# Side-chain replacements in a minibinder against a Rhodococcus DUF1876 protein

The target is a DUF1876 domain-containing protein from Rhodococcus, and the sequence used may be one domain of it. The binding site runs from a strand, through a loop, and along a helix. The binder is an 85-residue minibinder. All structures and binding outcomes here come from computation, not measurement.

Target sequence: MNEQQWSVDLHLVEHTADGSEMSVSARARLVGLDCVTLEGAGRARLFARHSTAVTISREVAVARALADLSHRLLRSAADEEAVASRANRGGEEIGSPAQPDIG

Starting binder: SGFFDKYSPERKREFDSTLDAMGFTPEEKEQIRRAIDEEGVNFDFSDFERISPETRELARSNLRRFLRTNNPAHFILGLQLLQPQ

Structure prediction before any mutation:
Amino acid sequence: MNEQQWSVDLHLVEHTADGSEMSVSARARLVGLDCVTLEGAGRARLFARHSTAVTISREVAVARALADLSHRLLRSAADEEAVASRANRGGEEIGSPAQPDIG
Amino acid sequence: SGFFDKYSPERKREFDSTLDAMGFTPEEKEQIRRAIDEEGVNFDFSDFERISPETRELARSNLRRFLRTNNPAHFILGLQLLQPQ
């Protein structure tokens, strides 16, 4: 059995402008053993200032960031398959010691 | 004493057409309008046509849950899902 541990770091920034139009931006960063970093982003507007609305805006921004990260991860996997396929085809040898049968 | 009454005619039409598109009755729309007033919500439904069917249904489901339970969390989530990002 081979075990790997990956984690997702979440970073939220709340933009407060005069208290009437506020938004939450979230970034979700995937961290694995090989230190390849993928990051998703999400946003939510805050249209009410009481604590329930703020909490929900944070949760929606995070959910959107996680969905974006998920899409980017699938894209990354597809790209790795395409690279591996090119490497395999490009590794064929040329210059075998061929002997044409001429005499 | 409505917060909603001060909205532009265009924003009121967007409210009405959006809720109609989600299948709310006039009585249900009035209850949502009152919640907008009570919570002081600054809504913007201008992106409704760009919102995915799945997100529209989640918004509709939360607004219906609010109407049934009077739980403001469902009202807030329902409206948040309909706001432009």

The target's strand presents Arg43, Ala44 and Arg45, and its loop Phe47, Ala48 and His50. The helical part of the site extends from Thr52 to Arg64. The binder meets this surface with its fifth helix, its tail and the segment from Glu39 to Asp44. Each variant is built on and compared with the reference, meaning the best design so far.

## P84Y

With P84Y, predicted affinity shows no real departure from the starting design. Pro84, in the binder's tail, only grazes target Arg45, and tyrosine finds no lasting partner. Binder Phe43 gains contact with target Phe47, and binder Gln83 leans against and hydrogen-bonds to target Arg45, without evident benefit. Pro84 stays.

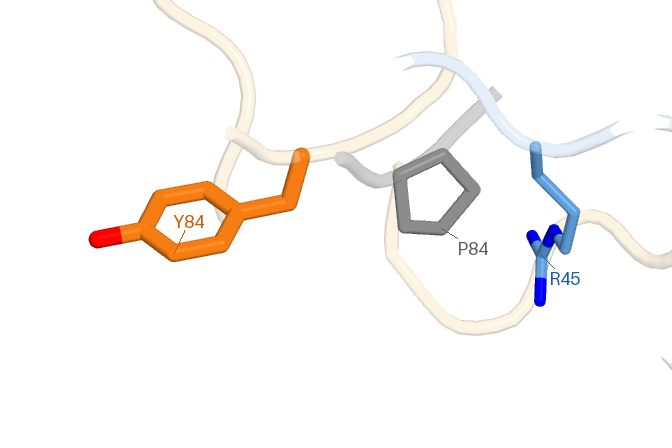
P84Y near target Arg45, with the old side chain in gray, the new one in orange and the target in blue. The close-ups each come from a single predicted structure, whose polar contacts are dashed; the text follows the consensus of the predictions, so the two can differ.

## Q83Y

Q83Y is predicted to make little difference to binding. Gln83, also in the tail, rests against target Phe47. Tyrosine keeps that contact, lies along target Arg45 and hydrogen-bonds through its backbone to target Arg64. The extra contacts may count for little in a mobile tail, and the reference is unchanged.

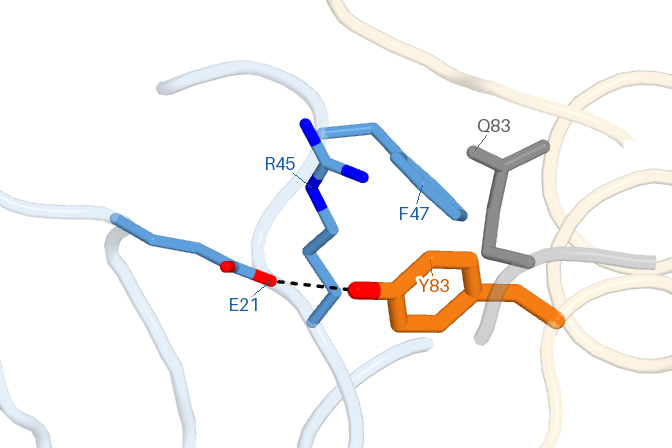
Q83Y with target Glu21, Arg45 and Phe47.

## I76F

If the binder acquires I76F, the complex is expected to be more stable. Ile76, on the fifth helix, contacts target Phe47, Ala53 and Ile56. Phenylalanine keeps these and also reaches His50 and Thr52, suggesting that a broad ring better fills the junction of the target's loop and helix.

Elsewhere, binder Phe43 meets target Phe47 and the Gln83 backbone hydrogen-bonds to target Arg64, while binder Asp44 loses its salt bridge with target Arg45. I76F is carried forward.

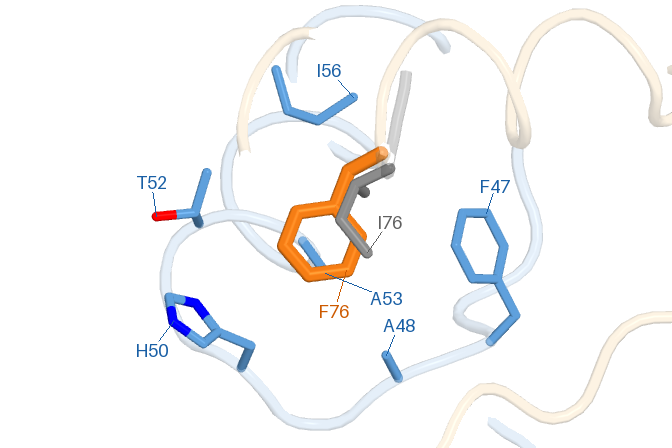
I76F with target Phe47, Ala48, His50, Thr52, Ala53 and Ile56.

## A73R

Computed affinity with A73R improves on the reference. Ala73, on the fifth helix, scarcely reaches target Thr52 and Ile56. Arginine lies against Ile56 and forms a salt bridge with target Glu59. Its hydrocarbon stem and positive tip plausibly suit a hydrophobic patch bordered by an acid. Arg73 joins Phe76 in the reference.

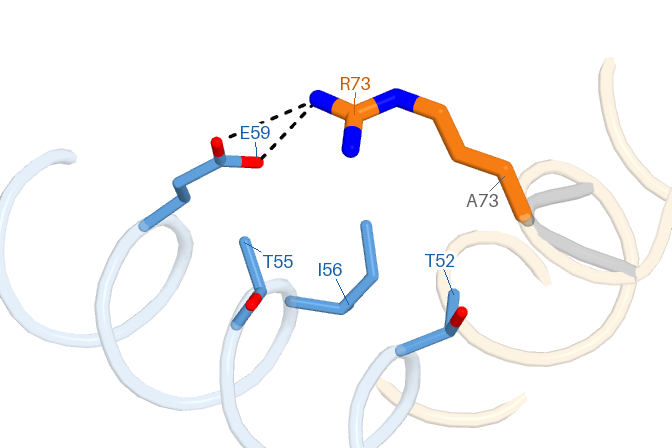
A73R with target Thr52, Thr55, Ile56 and Glu59.

## L81A

L81A leaves modelled binding about the same. Leucine and alanine at this fifth-helix position both just brush target Arg64, so the larger side chain seems to contribute little. Hydrogen bonds appear from binder Glu39 to target His50 and from binder Gln83 to target Arg45, while binder Gln80 loses contact with target Ala44. The reference keeps Leu81.

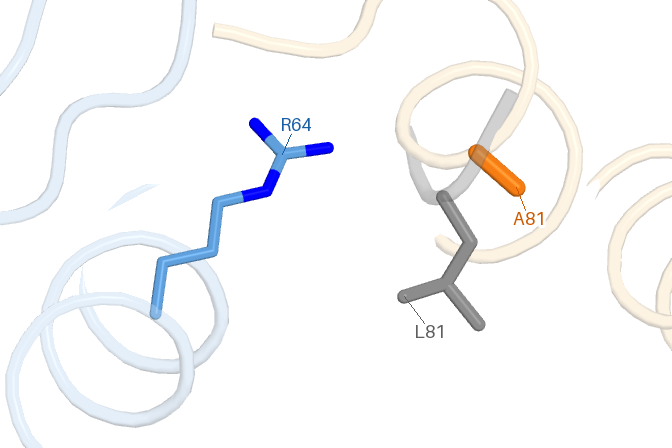
L81A beside target Arg64.

## L77I

With L77I in the binder, the complex is predicted to be less stable. Both isomers sit against target Ile56 from the fifth helix, so the contacts do not explain the decline. Isoleucine branches next to the backbone and may fit this helical position less comfortably. The replacement is dropped.

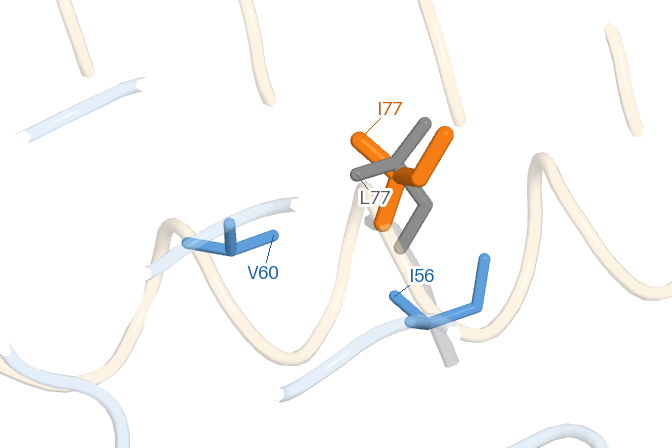
L77I with target Ile56 and Val60.

## L77F

For L77F, predicted affinity rises above the reference. Leucine contacts target Ile56, whereas phenylalanine spans Ile56 and Val60, a turn apart on the target's helix. Covering more of this hydrophobic ridge is a likely source of the gain.

The binder's Asn42 backbone and Gln83 also gain hydrogen bonds to target Arg45, while the tail loses those to target Arg64 and the Arg43 backbone. L77F is carried forward.

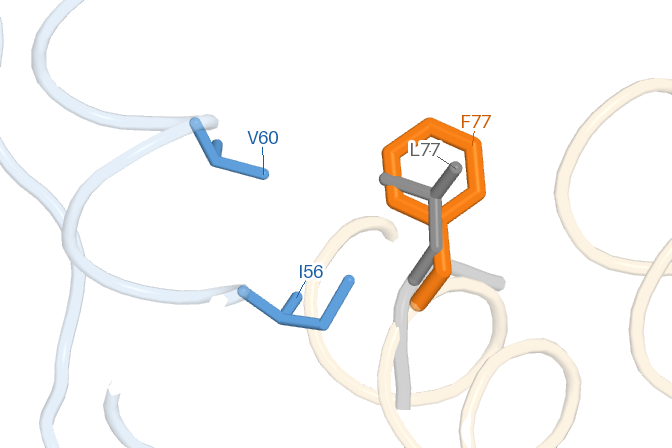
L77F with target Ile56 and Val60.

## F76Y

F76Y is expected to impair binding. In the current reference, Phe76 contacts target Phe47, His50, Thr52 and Ala53. Tyrosine retains these and adds Ile56, but the hydrogen bonds from binder Asn42 and Gln83 to target Arg45 disappear. That loss may matter, or the hydroxyl may be costly to bury without a partner. Phe76 stays.

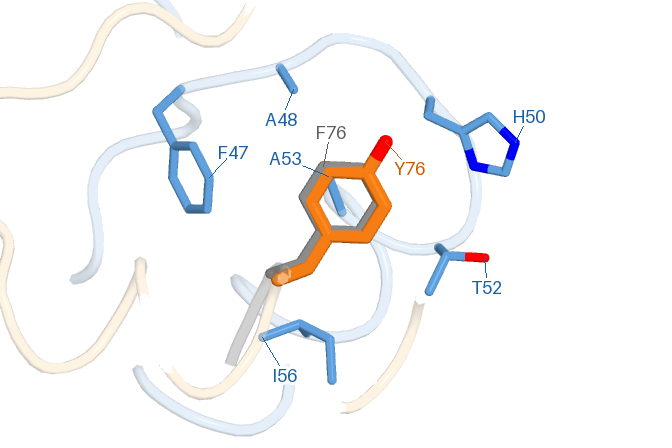
F76Y with target Phe47, Ala48, His50, Thr52, Ala53 and Ile56.

## E39Y and V41F

Assuming the binder takes both E39Y and V41F, the modelled complex is more stable. Glu39, on the third helix, only skims target Ala48 and His50, whereas tyrosine settles against His50. In the following binder loop, phenylalanine contacts target Phe47, as Val41 does.

Binder Phe76 and Leu79 lose contact with Phe47, and the Asn42 backbone loses its hydrogen bond to target Arg45. Aromatic side chains may suit the rings of the target's loop, but neither replacement can be credited separately. Both enter the reference.

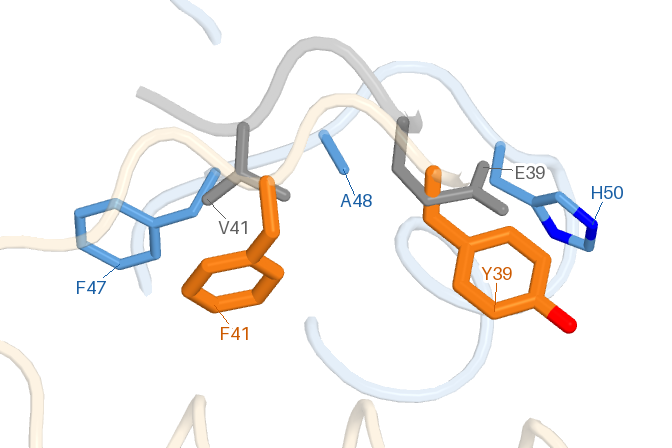
E39Y and V41F with target Phe47, Ala48 and His50.

## R73S

R73S brings a decline in computed affinity. Serine has only glancing contact with target Thr52 and Ile56. It appears too short to reproduce either arginine's packing against Ile56 or its salt bridge with target Glu59. The reference is unchanged.

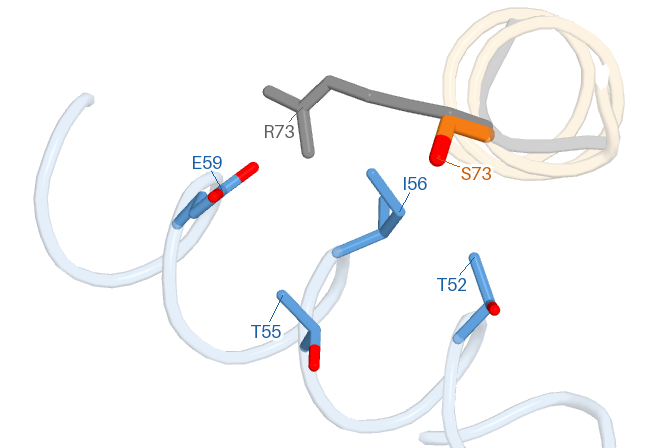
R73S with target Thr52, Thr55, Ile56 and Glu59.

## N42G and F76L

Together, N42G and F76L are predicted to impair binding severely. Binder loop position 42 keeps its backbone-to-backbone hydrogen bond with target Phe47 as either asparagine or glycine. At position 76, leucine retains target Thr52 and Ile56 but gives up the ring's contacts with His50 and Ala53.

The visible loss is at 76, although glycine could also loosen the loop, and this variant cannot separate the effects. Neither replacement is kept.

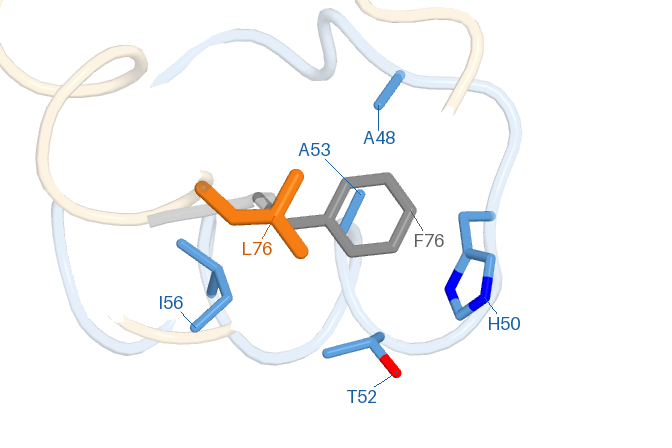
F76L with target Ala48, His50, Thr52, Ala53 and Ile56.

## R73L

If the binder carries R73L, the complex is expected to be less stable. Leucine cannot form the salt bridge with target Glu59, and it merely grazes Thr52 and Ile56. Hydrophobic character alone does not seem to substitute for arginine's reach and charge. Arg73 stays.

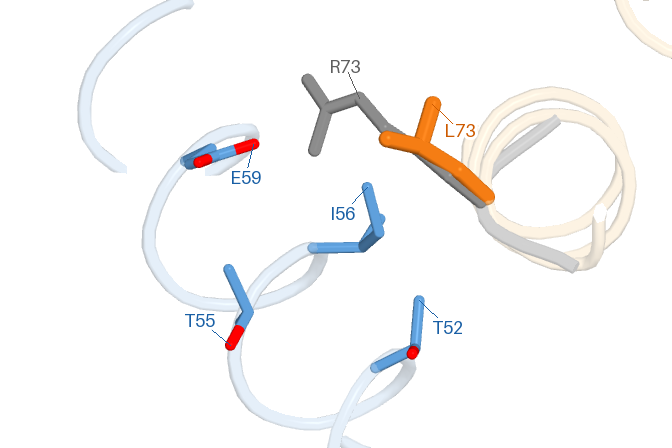
R73L with target Thr52, Thr55, Ile56 and Glu59.

## R73K

Predicted affinity with R73K falls below the reference. Lysine preserves the positive charge, yet forms no salt bridge with target Glu59 and only brushes Thr52 and Ile56. Taken with alanine, serine and leucine, this suggests that the position depends on arginine's length and broad guanidinium group. The replacement is dropped.

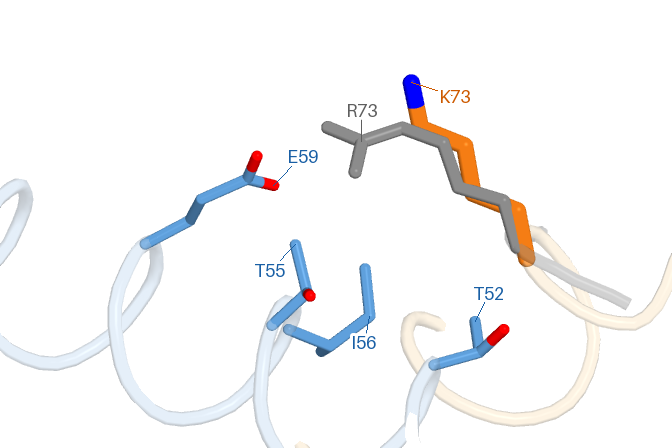
R73K with target Thr52, Thr55, Ile56 and Glu59.

## F76V

F76V greatly weakens modelled binding. Valine keeps contact with target Ala53 and Ile56 but no longer reaches His50 or Thr52. The backbone hydrogen bond between binder Asn42 and target Phe47 also goes, and a restored salt bridge from binder Asp44 to target Arg45 does not compensate. The small side chain probably leaves the junction of loop and helix underfilled. Phe76 is retained.

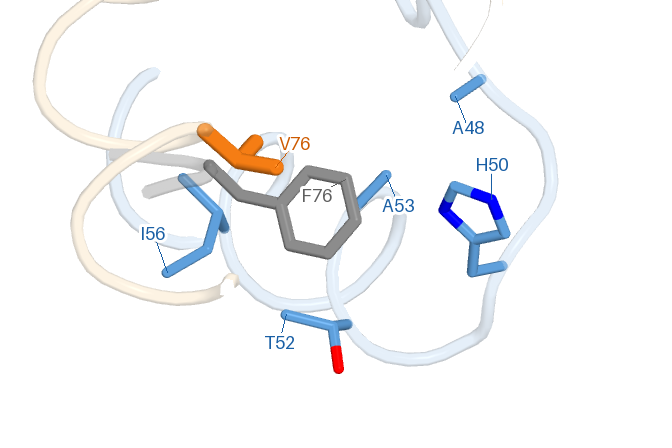
F76V with target Ala48, His50, Thr52, Ala53 and Ile56.

## Q80M

With Q80M, the complex is predicted to be far less stable. Gln80, on the fifth helix, lies among target Phe47, Ile56 and Val60 and hydrogen-bonds to the backbone of target Arg45. Methionine contacts Phe47, Ile56 and Ser57, but loses Val60 and the hydrogen bond. Despite the hydrophobic surroundings, the amide seems important, perhaps because it satisfies a backbone group that the binder shields from water. Gln80 stays.

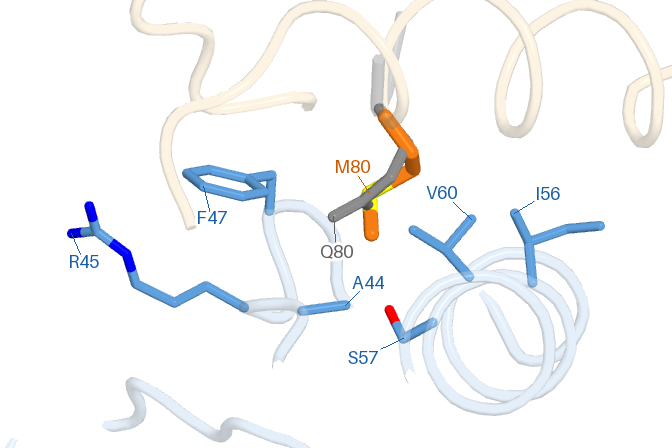
Q80M with target Ala44, Arg45, Phe47, Ile56, Ser57 and Val60.

## G40L

Computed affinity with G40L is about level with the reference. Glycine and leucine at this binder loop position both make only marginal contact with target Phe47 and Ala48. The added side chain apparently finds no surface to cover, and the reference keeps Gly40.

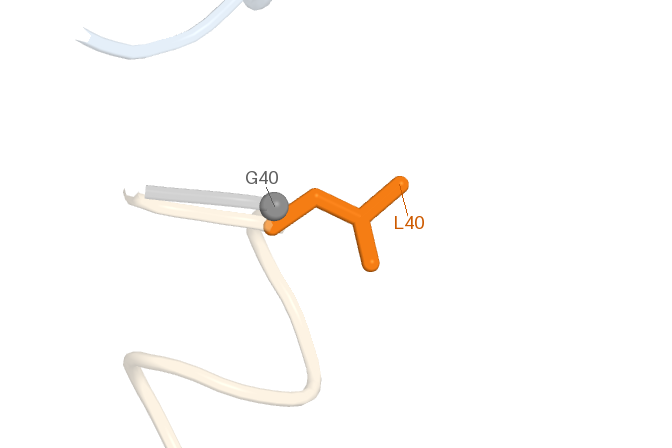
G40L, with no target residue close enough to be drawn.

## The final design

The best design combines E39Y, V41F, A73R, I76F and L77F. Its predicted binding is far better than that of the start, and its interface is modelled with confidence.

Final binder: SGFFDKYSPERKREFDSTLDAMGFTPEEKEQIRRAIDEYGFNFDFSDFERISPETRELARSNLRRFLRTNNPRHFFFGLQLLQPQ

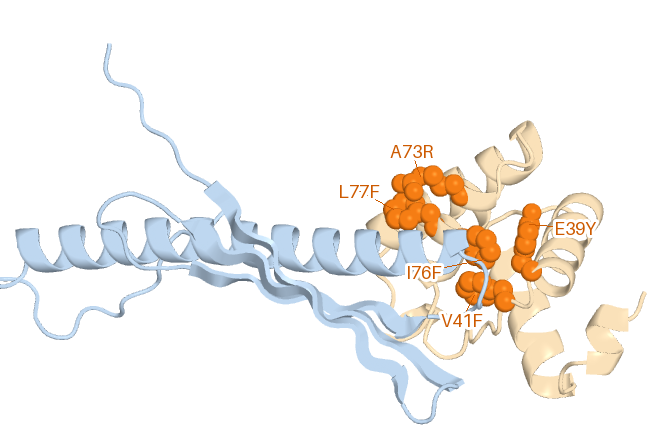
The whole final complex, with the target in pale blue, the binder in pale orange and the side chains that differ from the start as orange spheres.

## What this target wants from a binder

The predictions favor an interface centered on the binder's fifth helix. Phenylalanine at 76 covers target His50, Thr52, Ala53 and Ile56, and phenylalanine at 77 spans Ile56 and Val60. Arginine at 73 pairs with target Glu59, and glutamine at 80 hydrogen-bonds to the target's Arg45 backbone. Against the target's loop, binder Tyr39 and Phe41 are favored as a pair, meeting His50 and Phe47 beside a backbone hydrogen bond from binder Asn42.

The predictions disfavor smaller aliphatic side chains or tyrosine at binder position 76, isoleucine at 77, methionine at 80, and shorter side chains at 73, even lysine. The replacements tried at 40, 81, 83 and 84 leave predicted binding about the same, even where they add contacts.